# Side-chain swaps in a nanobody against an Ig-like domain-containing protein

The target was an Ig-like domain-containing protein, possibly a single domain of it.

Target sequence: MNKIRFILGEDKHVKLLVRSPNDEPFTILTASYELARYTDIVVQGECDINEHYLDCKIAPKEKGTHILEVTYTVADSIRKARIEVEVV

Starting nanobody (VHH), numbered sequentially along the chain, as is the target: EVQLVESGGGVVQPGGSLRLSCAASGFTIGDQQLYWYRQAAGIERELIARINKSGSIYYVDSVKGRFTISRDNSENTMYLQMNSLRAEDTGLYYCAKYRFWPTGGVHAIWGQGTLVTVSS

Predicted complex (target, then binder):
Amino acid sequence: MNKIRFILGEDKHVKLLVRSPNDEPFTILTASYELARYTDIVVQGECDINEHYLDCKIAPKEKGTHILEVTYTVADSIRKARIEVEVV
Amino acid sequence: EVQLVESGGGVVQPGGSLRLSCAASGFTIGDQQLYWYRQAAGIERELIARINKSGSIYYVDSVKGRFTISRDNSENTMYLQMNSLRAEDTGLYYCAKYRFWPTGGVHAIWGQGTLVTVSS
Repeated sequence: MNKIRFILGEDKHVKLLVRSPNDEPFTILTASYELARYTDIVVQGECDINEHYLDCKIAPKEKGTHILEVTYTVADSIRKARIEVEVV
Repeated sequence: EVQLVESGGGVVQPGGSLRLSCAASGFTIGDQQLYWYRQAAGIERELIARINKSGSIYYVDSVKGRFTISRDNSENTMYLQMNSLRAEDTGLYYCAKYRFWPTGGVHAIWGQGTLVTVSS
């Protein structure tokens, strides 16, 4: 799982590149994120979609370890990606 | 209250043009990711165009080169310019914005739709 670091008070873009397993062409229809600390969702919103990049603008409210879970739809499937976000 | 209202649909011959409007209220359109969908009879809604927050644009292959999405911040309105219309473009056209709730899920905000009929 990828890990990124924030300083509390920052408001930054987190960008994910989505790849096809077999280089097949695909279109991302929708994308959203949830930033959670333990089991509590702290922040959520829509990811901006630019081709295969998902752009999630995040401003964590608390220090500590968070999980950013990105949910996106590709044609007939719902897919997820997770990033560990350390806020100091 | 967030609302989207589509207009500009009508009856047009093949090869003709129409410009659809999506007037927004309750939010500022200029920094939003916004969508155009269409629905032909008996078919699920199809995403046909999207303009993202930074202005990057997606078109489905069947409309590329014929349709142009744009927005005008001074009118708080998104547009879909449709050229070289074909019979298969007939359907109900919706603009949409997605909204995310703390209690669950993705929620689409739709207009009521505007009907486009391409026939001789």

All structures and binding outcomes here were predicted by computer, and none was measured.

## Y35->L

Binder Y35, in CDR1, hydrogen-bonded to target E46. With leucine in its place, predicted binding fell sharply.

The variant could not be placed reliably on the target. Leucine has neither the reach nor the hydroxyl of tyrosine, so the missing polar contact was a plausible cause. Y35 was kept.

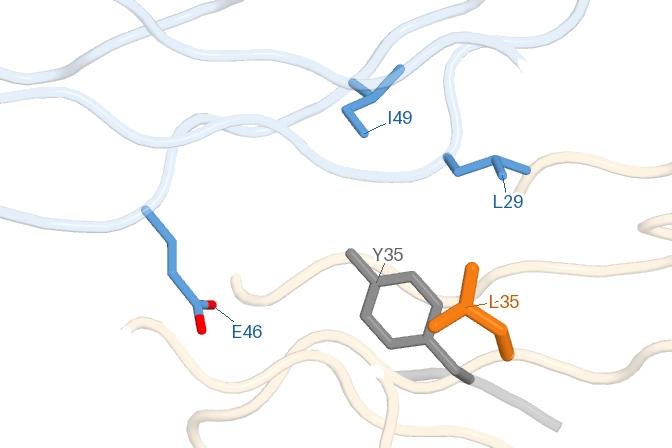
Y35->L near target L29, E46 and I49, with the old side chain in gray, the new one in orange and target residues in blue. Here and below, any dashes link polar atoms that lie close in one sampled model; the text follows the consensus of the predictions, so the two can differ.

## Q33->N

Binder Q33, in CDR1, lay against target E46, D48 and I49 and hydrogen-bonded to E46 and the backbone of C47 and I49. The Q33->N change seemed to help predicted binding greatly, and this variant became the best design so far.

N33 still touched target E46, now bonding to it through its own backbone, and kept the C47 bond. The nanobody shifted, giving CDR2 new hydrogen bonds: binder R50 to the target I49 backbone, N52 to target N50, and K53 to the target E46 backbone. Binder R50 lost its bond to target I28, while L47 and K53 stopped packing against target L29 and D48, respectively. A side chain shorter by one methylene probably let the whole binding face settle more favorably.

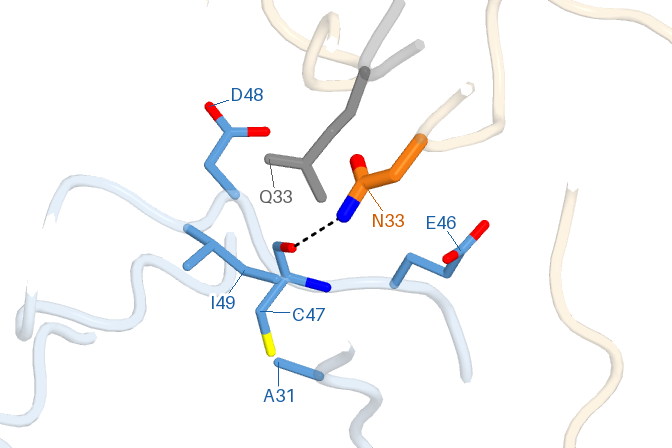
Q33->N with target A31, E46, C47, D48 and I49.

## F100->L

In the N33 design, binder F100 of CDR3 rested on target T30, A31, S32 and E46. When introduced into this binder, F100->L impaired predicted binding.

L100 reached only target S32, and binder V106 lost touch with target T30. The broad aromatic ring apparently covered this strand surface in a way that a smaller, branched side chain could not. F100 stayed.

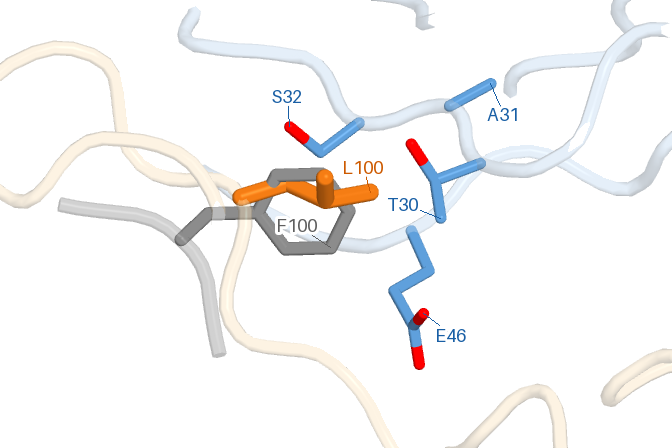
F100->L with target T30, A31, S32 and E46.

## N52->S

Binder N52, in CDR2, packed against target D48 and I49 and hydrogen-bonded to the I49 backbone and to N50. The sequence containing N52->S was predicted to bind more loosely and was set aside.

S52 kept the target I49 contacts and bonded to D48, but not to N50. The pose moved: binder Y35, R50 and S56 lost hydrogen bonds to target L29, I49 and N50, respectively, while Y35, L47 and R50 gained contacts with target T30, L29 and I28. Serine may have been too short to reach N50 and hold the earlier arrangement.

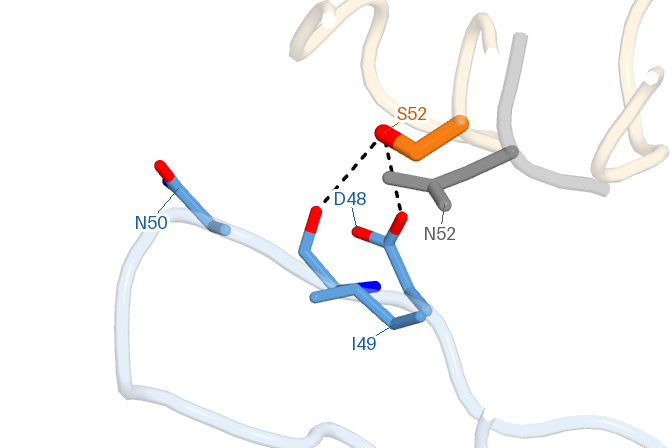
N52->S with target D48, I49 and N50.

## N52->K

Lysine replaced the same binder asparagine, which sat along target D48, I49 and N50. Binding was predicted to be much weaker than for the best design so far.

No dependable bound structure emerged. Although a positive charge might seem suited to target D48, the long side chain probably did not fit where the compact amide had lain against the strand.

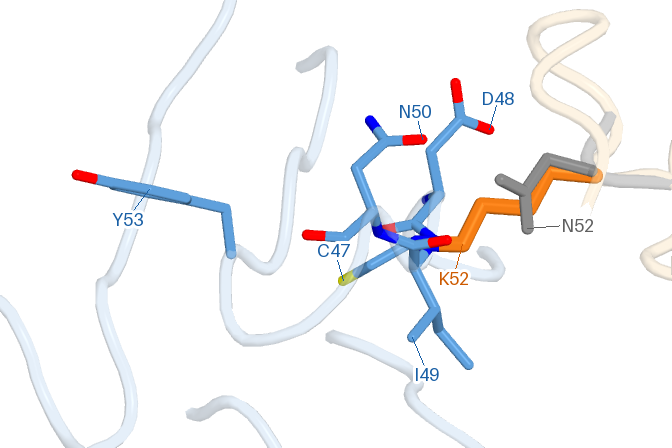
N52->K laid onto the earlier design's pose, with target C47, D48, I49, N50 and Y53.

## Y35->S

In the pose adopted after Q33->N, binder Y35 leaned on target L29 and hydrogen-bonded to its backbone. With Y35->S in place, computed binding dropped steeply.

S35 made no consistent contact with the target, and binder S54 lost its backbone bond to target D48. New contacts from binder L47 to target L29 and from R50 to the target I28 backbone did not compensate. Serine offered a hydroxyl, but presumably held it too far from the target.

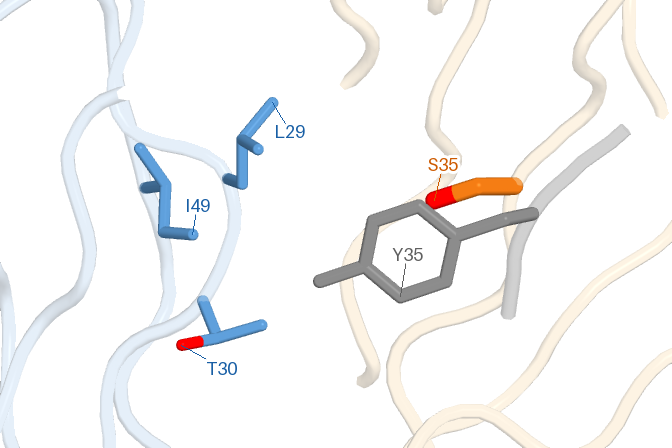
Y35->S with target L29, T30 and I49.

## V106->Y

Binder V106, in CDR3, touched target T30 and T73. The V106->Y change seemed to hurt modelled binding, and valine was retained.

Y106 kept target T73 and reached I78 but left T30, while binder F100 lost contact with target A31. The larger ring may have fitted poorly beside T30, where compact valine could sit close to F100.

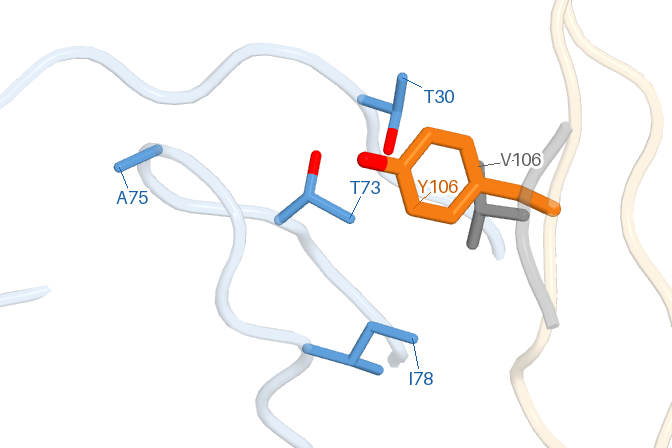
V106->Y with target T30, T73, A75 and I78.

## Y35->F

This swap removed only the hydroxyl of binder Y35, the residue that packed against target L29 and bonded to its backbone. Introduced into the best design so far, Y35->F severely impaired predicted binding.

The complex was too uncertain for contacts to be assigned. Since the ring remained, the loss pointed to the hydroxyl and its hydrogen bond. Together with the serine variant, it suggested that the ring was needed to carry that hydroxyl to the target backbone.

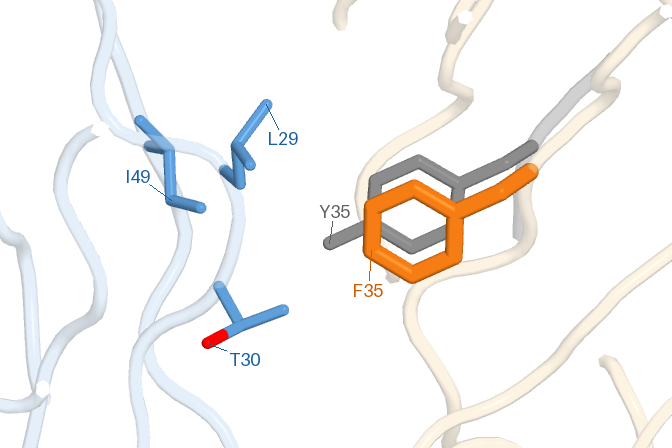
Y35->F with target L29, T30 and I49.

## N52->R

Arginine took the place of binder N52 against target D48, I49 and N50. The sequence containing N52->R was expected to bind far more loosely.

The nanobody found no well-defined position. Arginine can pair with carboxylates and donate hydrogen bonds, but, as with lysine, its length likely outweighed any attraction to the acidic target residues nearby.

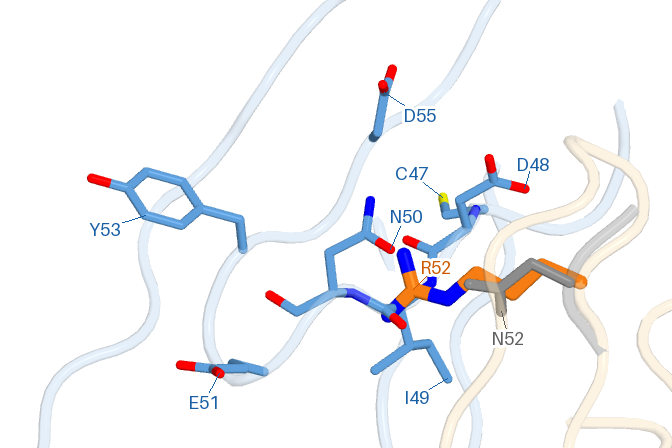
N52->R laid onto the earlier design's pose, with target C47, D48, I49, N50, E51, Y53 and D55.

## Y35->L in the N33 background

Leucine was tried again at binder position 35, where tyrosine now engaged target L29 instead of E46. The prediction was greatly weakened binding relative to the best design so far.

Again there was no trustworthy pose. A nonpolar side chain might have suited target L29, but leucine could not supply the hydrogen bond that tyrosine had made in both backgrounds, which probably explained the loss.

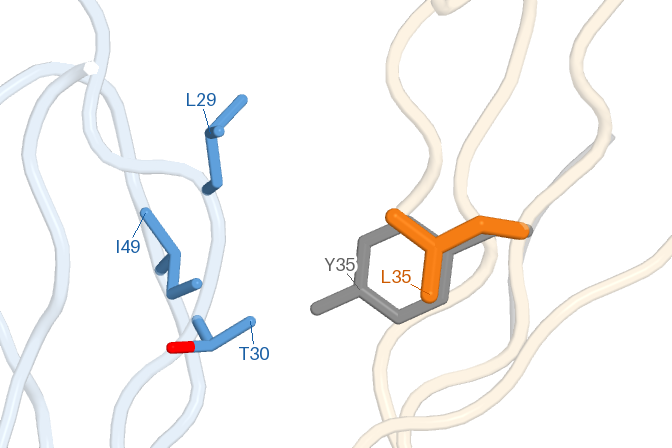
Y35->L in the N33 design, with target L29, T30 and I49.

## T103->G

Binder T103, in CDR3, had no lasting contact with the target. With T103->G in place, predicted binding rose, and G103 was carried forward alongside N33.

The G103 backbone hydrogen-bonded to target E34 and K80, although binder F100 lost target A31 and binder V106 lost target T73. Glycine permits backbone angles that branched threonine disfavors, and it likely let the loop bring its main chain up to these charged residues.

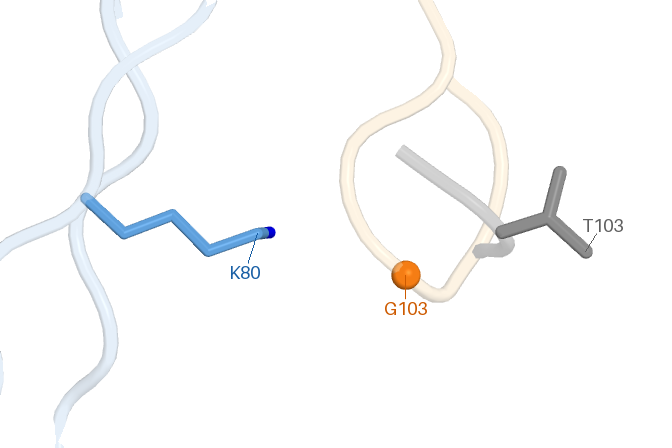
T103->G with target K80.

## N52->W

In the new best design so far, binder N52 still lay against target D48 and I49, bonding to the I49 backbone and N50. The N52->W change seemed to hurt predicted binding badly.

No convincing binding geometry was obtained. The rigid indole was probably too bulky for this close approach to the strand, and its lack of charge suggested that size alone could be a problem here.

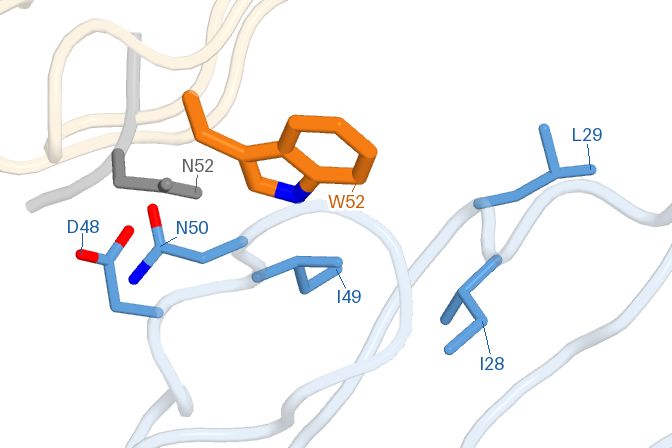
N52->W with target I28, L29, D48, I49 and N50.

## N52->E

This swap put a carboxylate where the neutral amide of binder N52 had met target D48, I49 and N50. Once introduced, N52->E strongly impaired computed binding, so N52 remained.

The variant's placement was unresolved. Glutamate is longer than asparagine, cannot normally donate a side-chain hydrogen bond and would bring negative charge close to target D48. Any of these could have contributed.

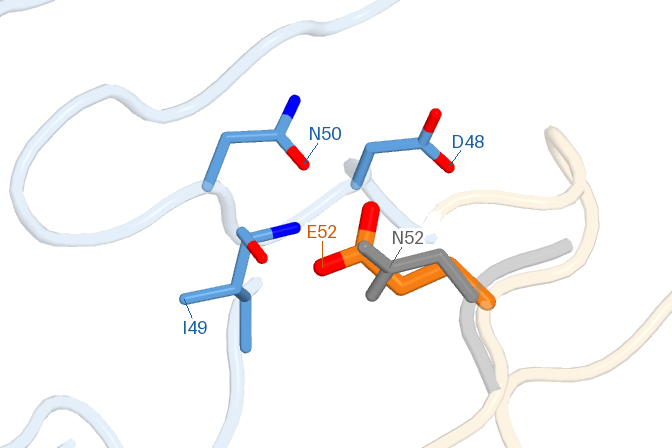
N52->E laid onto the earlier design's pose, with target D48, I49 and N50.

## W101->N

Binder W101, in CDR3, only grazed target E34. The sequence containing W101->N was predicted to bind about as tightly as before and was not adopted.

N101 made similarly faint contact with target E34. The large indole therefore appeared to contribute little to this pose.

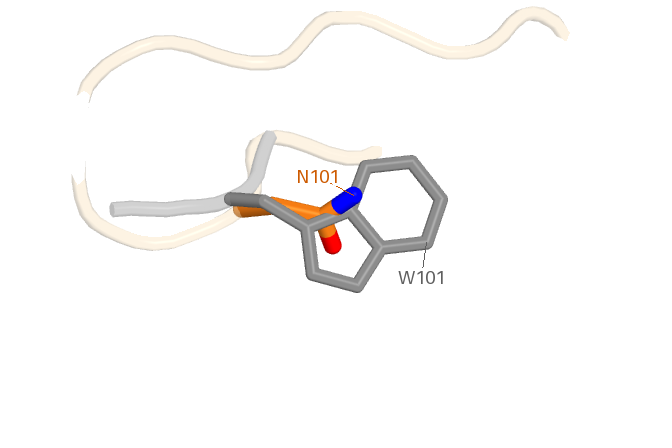
W101->N, with no target residue near enough to be drawn.

## N33->I

Binder N33 packed against target E46, bonded to it through its own backbone, and also bonded to the target C47 backbone. For N33->I, the prediction was essentially unchanged binding, and N33 stayed.

I33 kept the E46 packing without the hydrogen bonds. Binder K53 gained packing and a backbone bond with target D48, and binder Y58 met target T27, while R50 lost its bond to the target I49 backbone. These changes may have balanced out, and the hydrogen bonds at position 33 appeared dispensable.

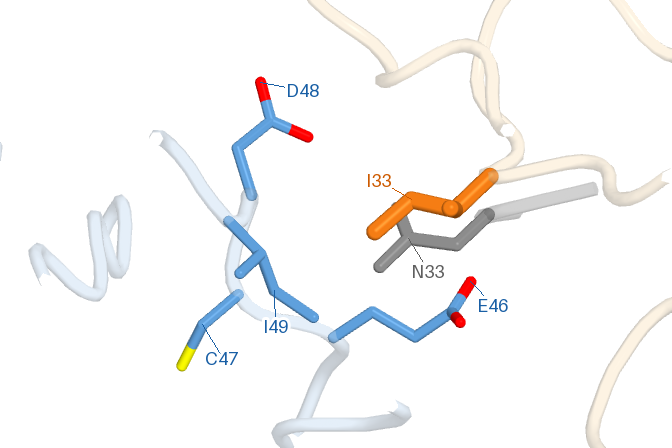
N33->I with target E46, C47, D48 and I49.

## W101->S

Serine replaced binder W101, which had just brushed target E34. With W101->S in place, modelled binding rose, and S101 joined N33 and G103 in the best design so far.

S101 itself hardly reached target E34, and the only gain was distant, between binder Y58 and target T27. The contacts did not clearly explain why serine helped when asparagine had not. An indirect effect on the shape of CDR3 was possible.

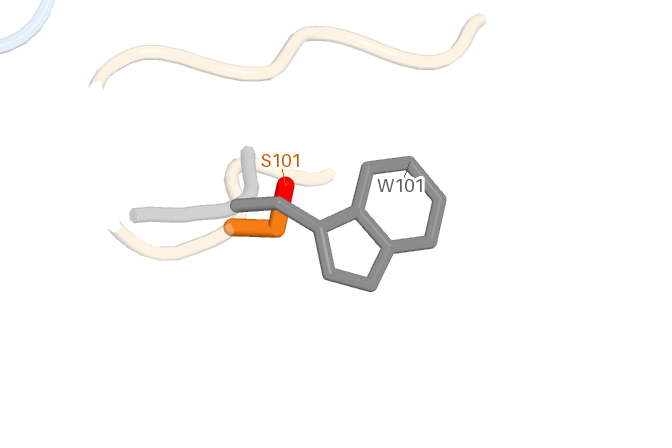
W101->S, with no target residue within drawing distance.

## N33->L

In the S101 design, binder N33 lay against target E46, bonded to it through both backbone and side chain, and bonded to the target C47 backbone. The N33->L change seemed to do little to predicted binding and was not kept.

L33 packed against target E46 and I49. Binder K53 traded its salt bridge with target D48 for packing and a backbone bond, F100 regained target A31, and L47 lost target L29. Like asparagine and isoleucine, leucine is shorter than glutamine, so length seemed to matter more here than polarity.

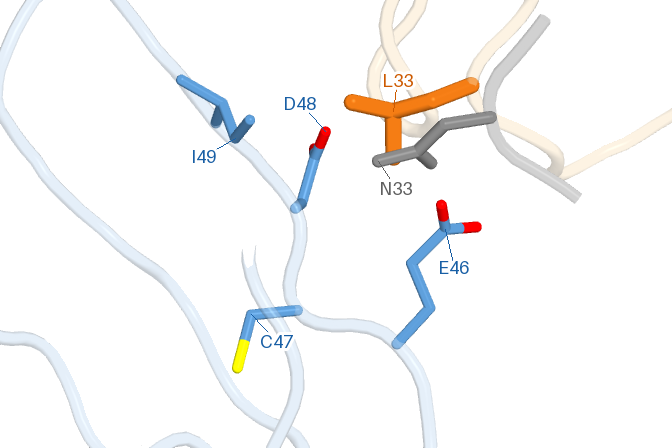
N33->L with target E46, C47, D48 and I49.

## Q33->N + T103->G + W101->S

The best design overall carried these three swaps. It had a confidently modelled interface and was predicted to bind far better than the starting nanobody.

Final sequence: EVQLVESGGGVVQPGGSLRLSCAASGFTIGDQNLYWYRQAAGIERELIARINKSGSIYYVDSVKGRFTISRDNSENTMYLQMNSLRAEDTGLYYCAKYRFSPGGGVHAIWGQGTLVTVSS

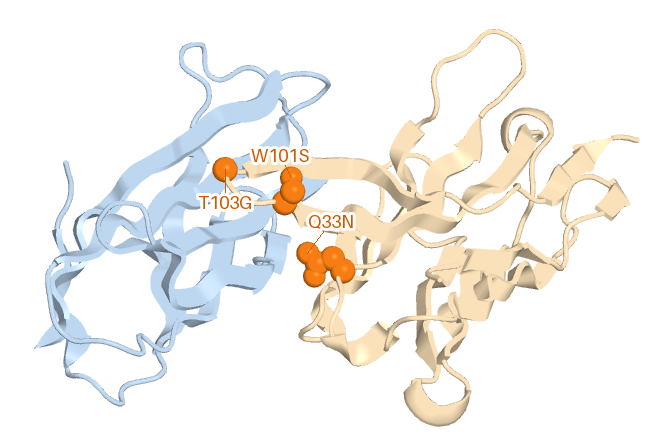
The whole final complex, with the target in pale blue, the binder in pale orange and the side chains that differ from the start as orange spheres.

The predictions favored a binder that fitted closely against target residues 27 to 32 and 46 to 50, often bonding to their backbone. Binder positions 35 and 52 were the least tolerant of those tested. Position 35 called for tyrosine, apparently for both ring and hydroxyl at target L29, and phenylalanine, leucine and serine all fared far worse. Position 52 called for asparagine's compact, neutral amide. Serine was worse there, and long or bulky side chains were far worse whatever their charge. Binder R50, K53, S54, S56 and Y58 added CDR2 contacts but were never varied.

At binder position 33, facing target E46, the predictions favored asparagine over the longer glutamine and accepted isoleucine or leucine about equally. In CDR3 they preferred aromatic F100 to leucine and compact V106 to tyrosine, both beside target T30. They also favored glycine at 103, whose backbone met target E34 and K80, and serine at 101, where a large aromatic side chain offered no predicted advantage.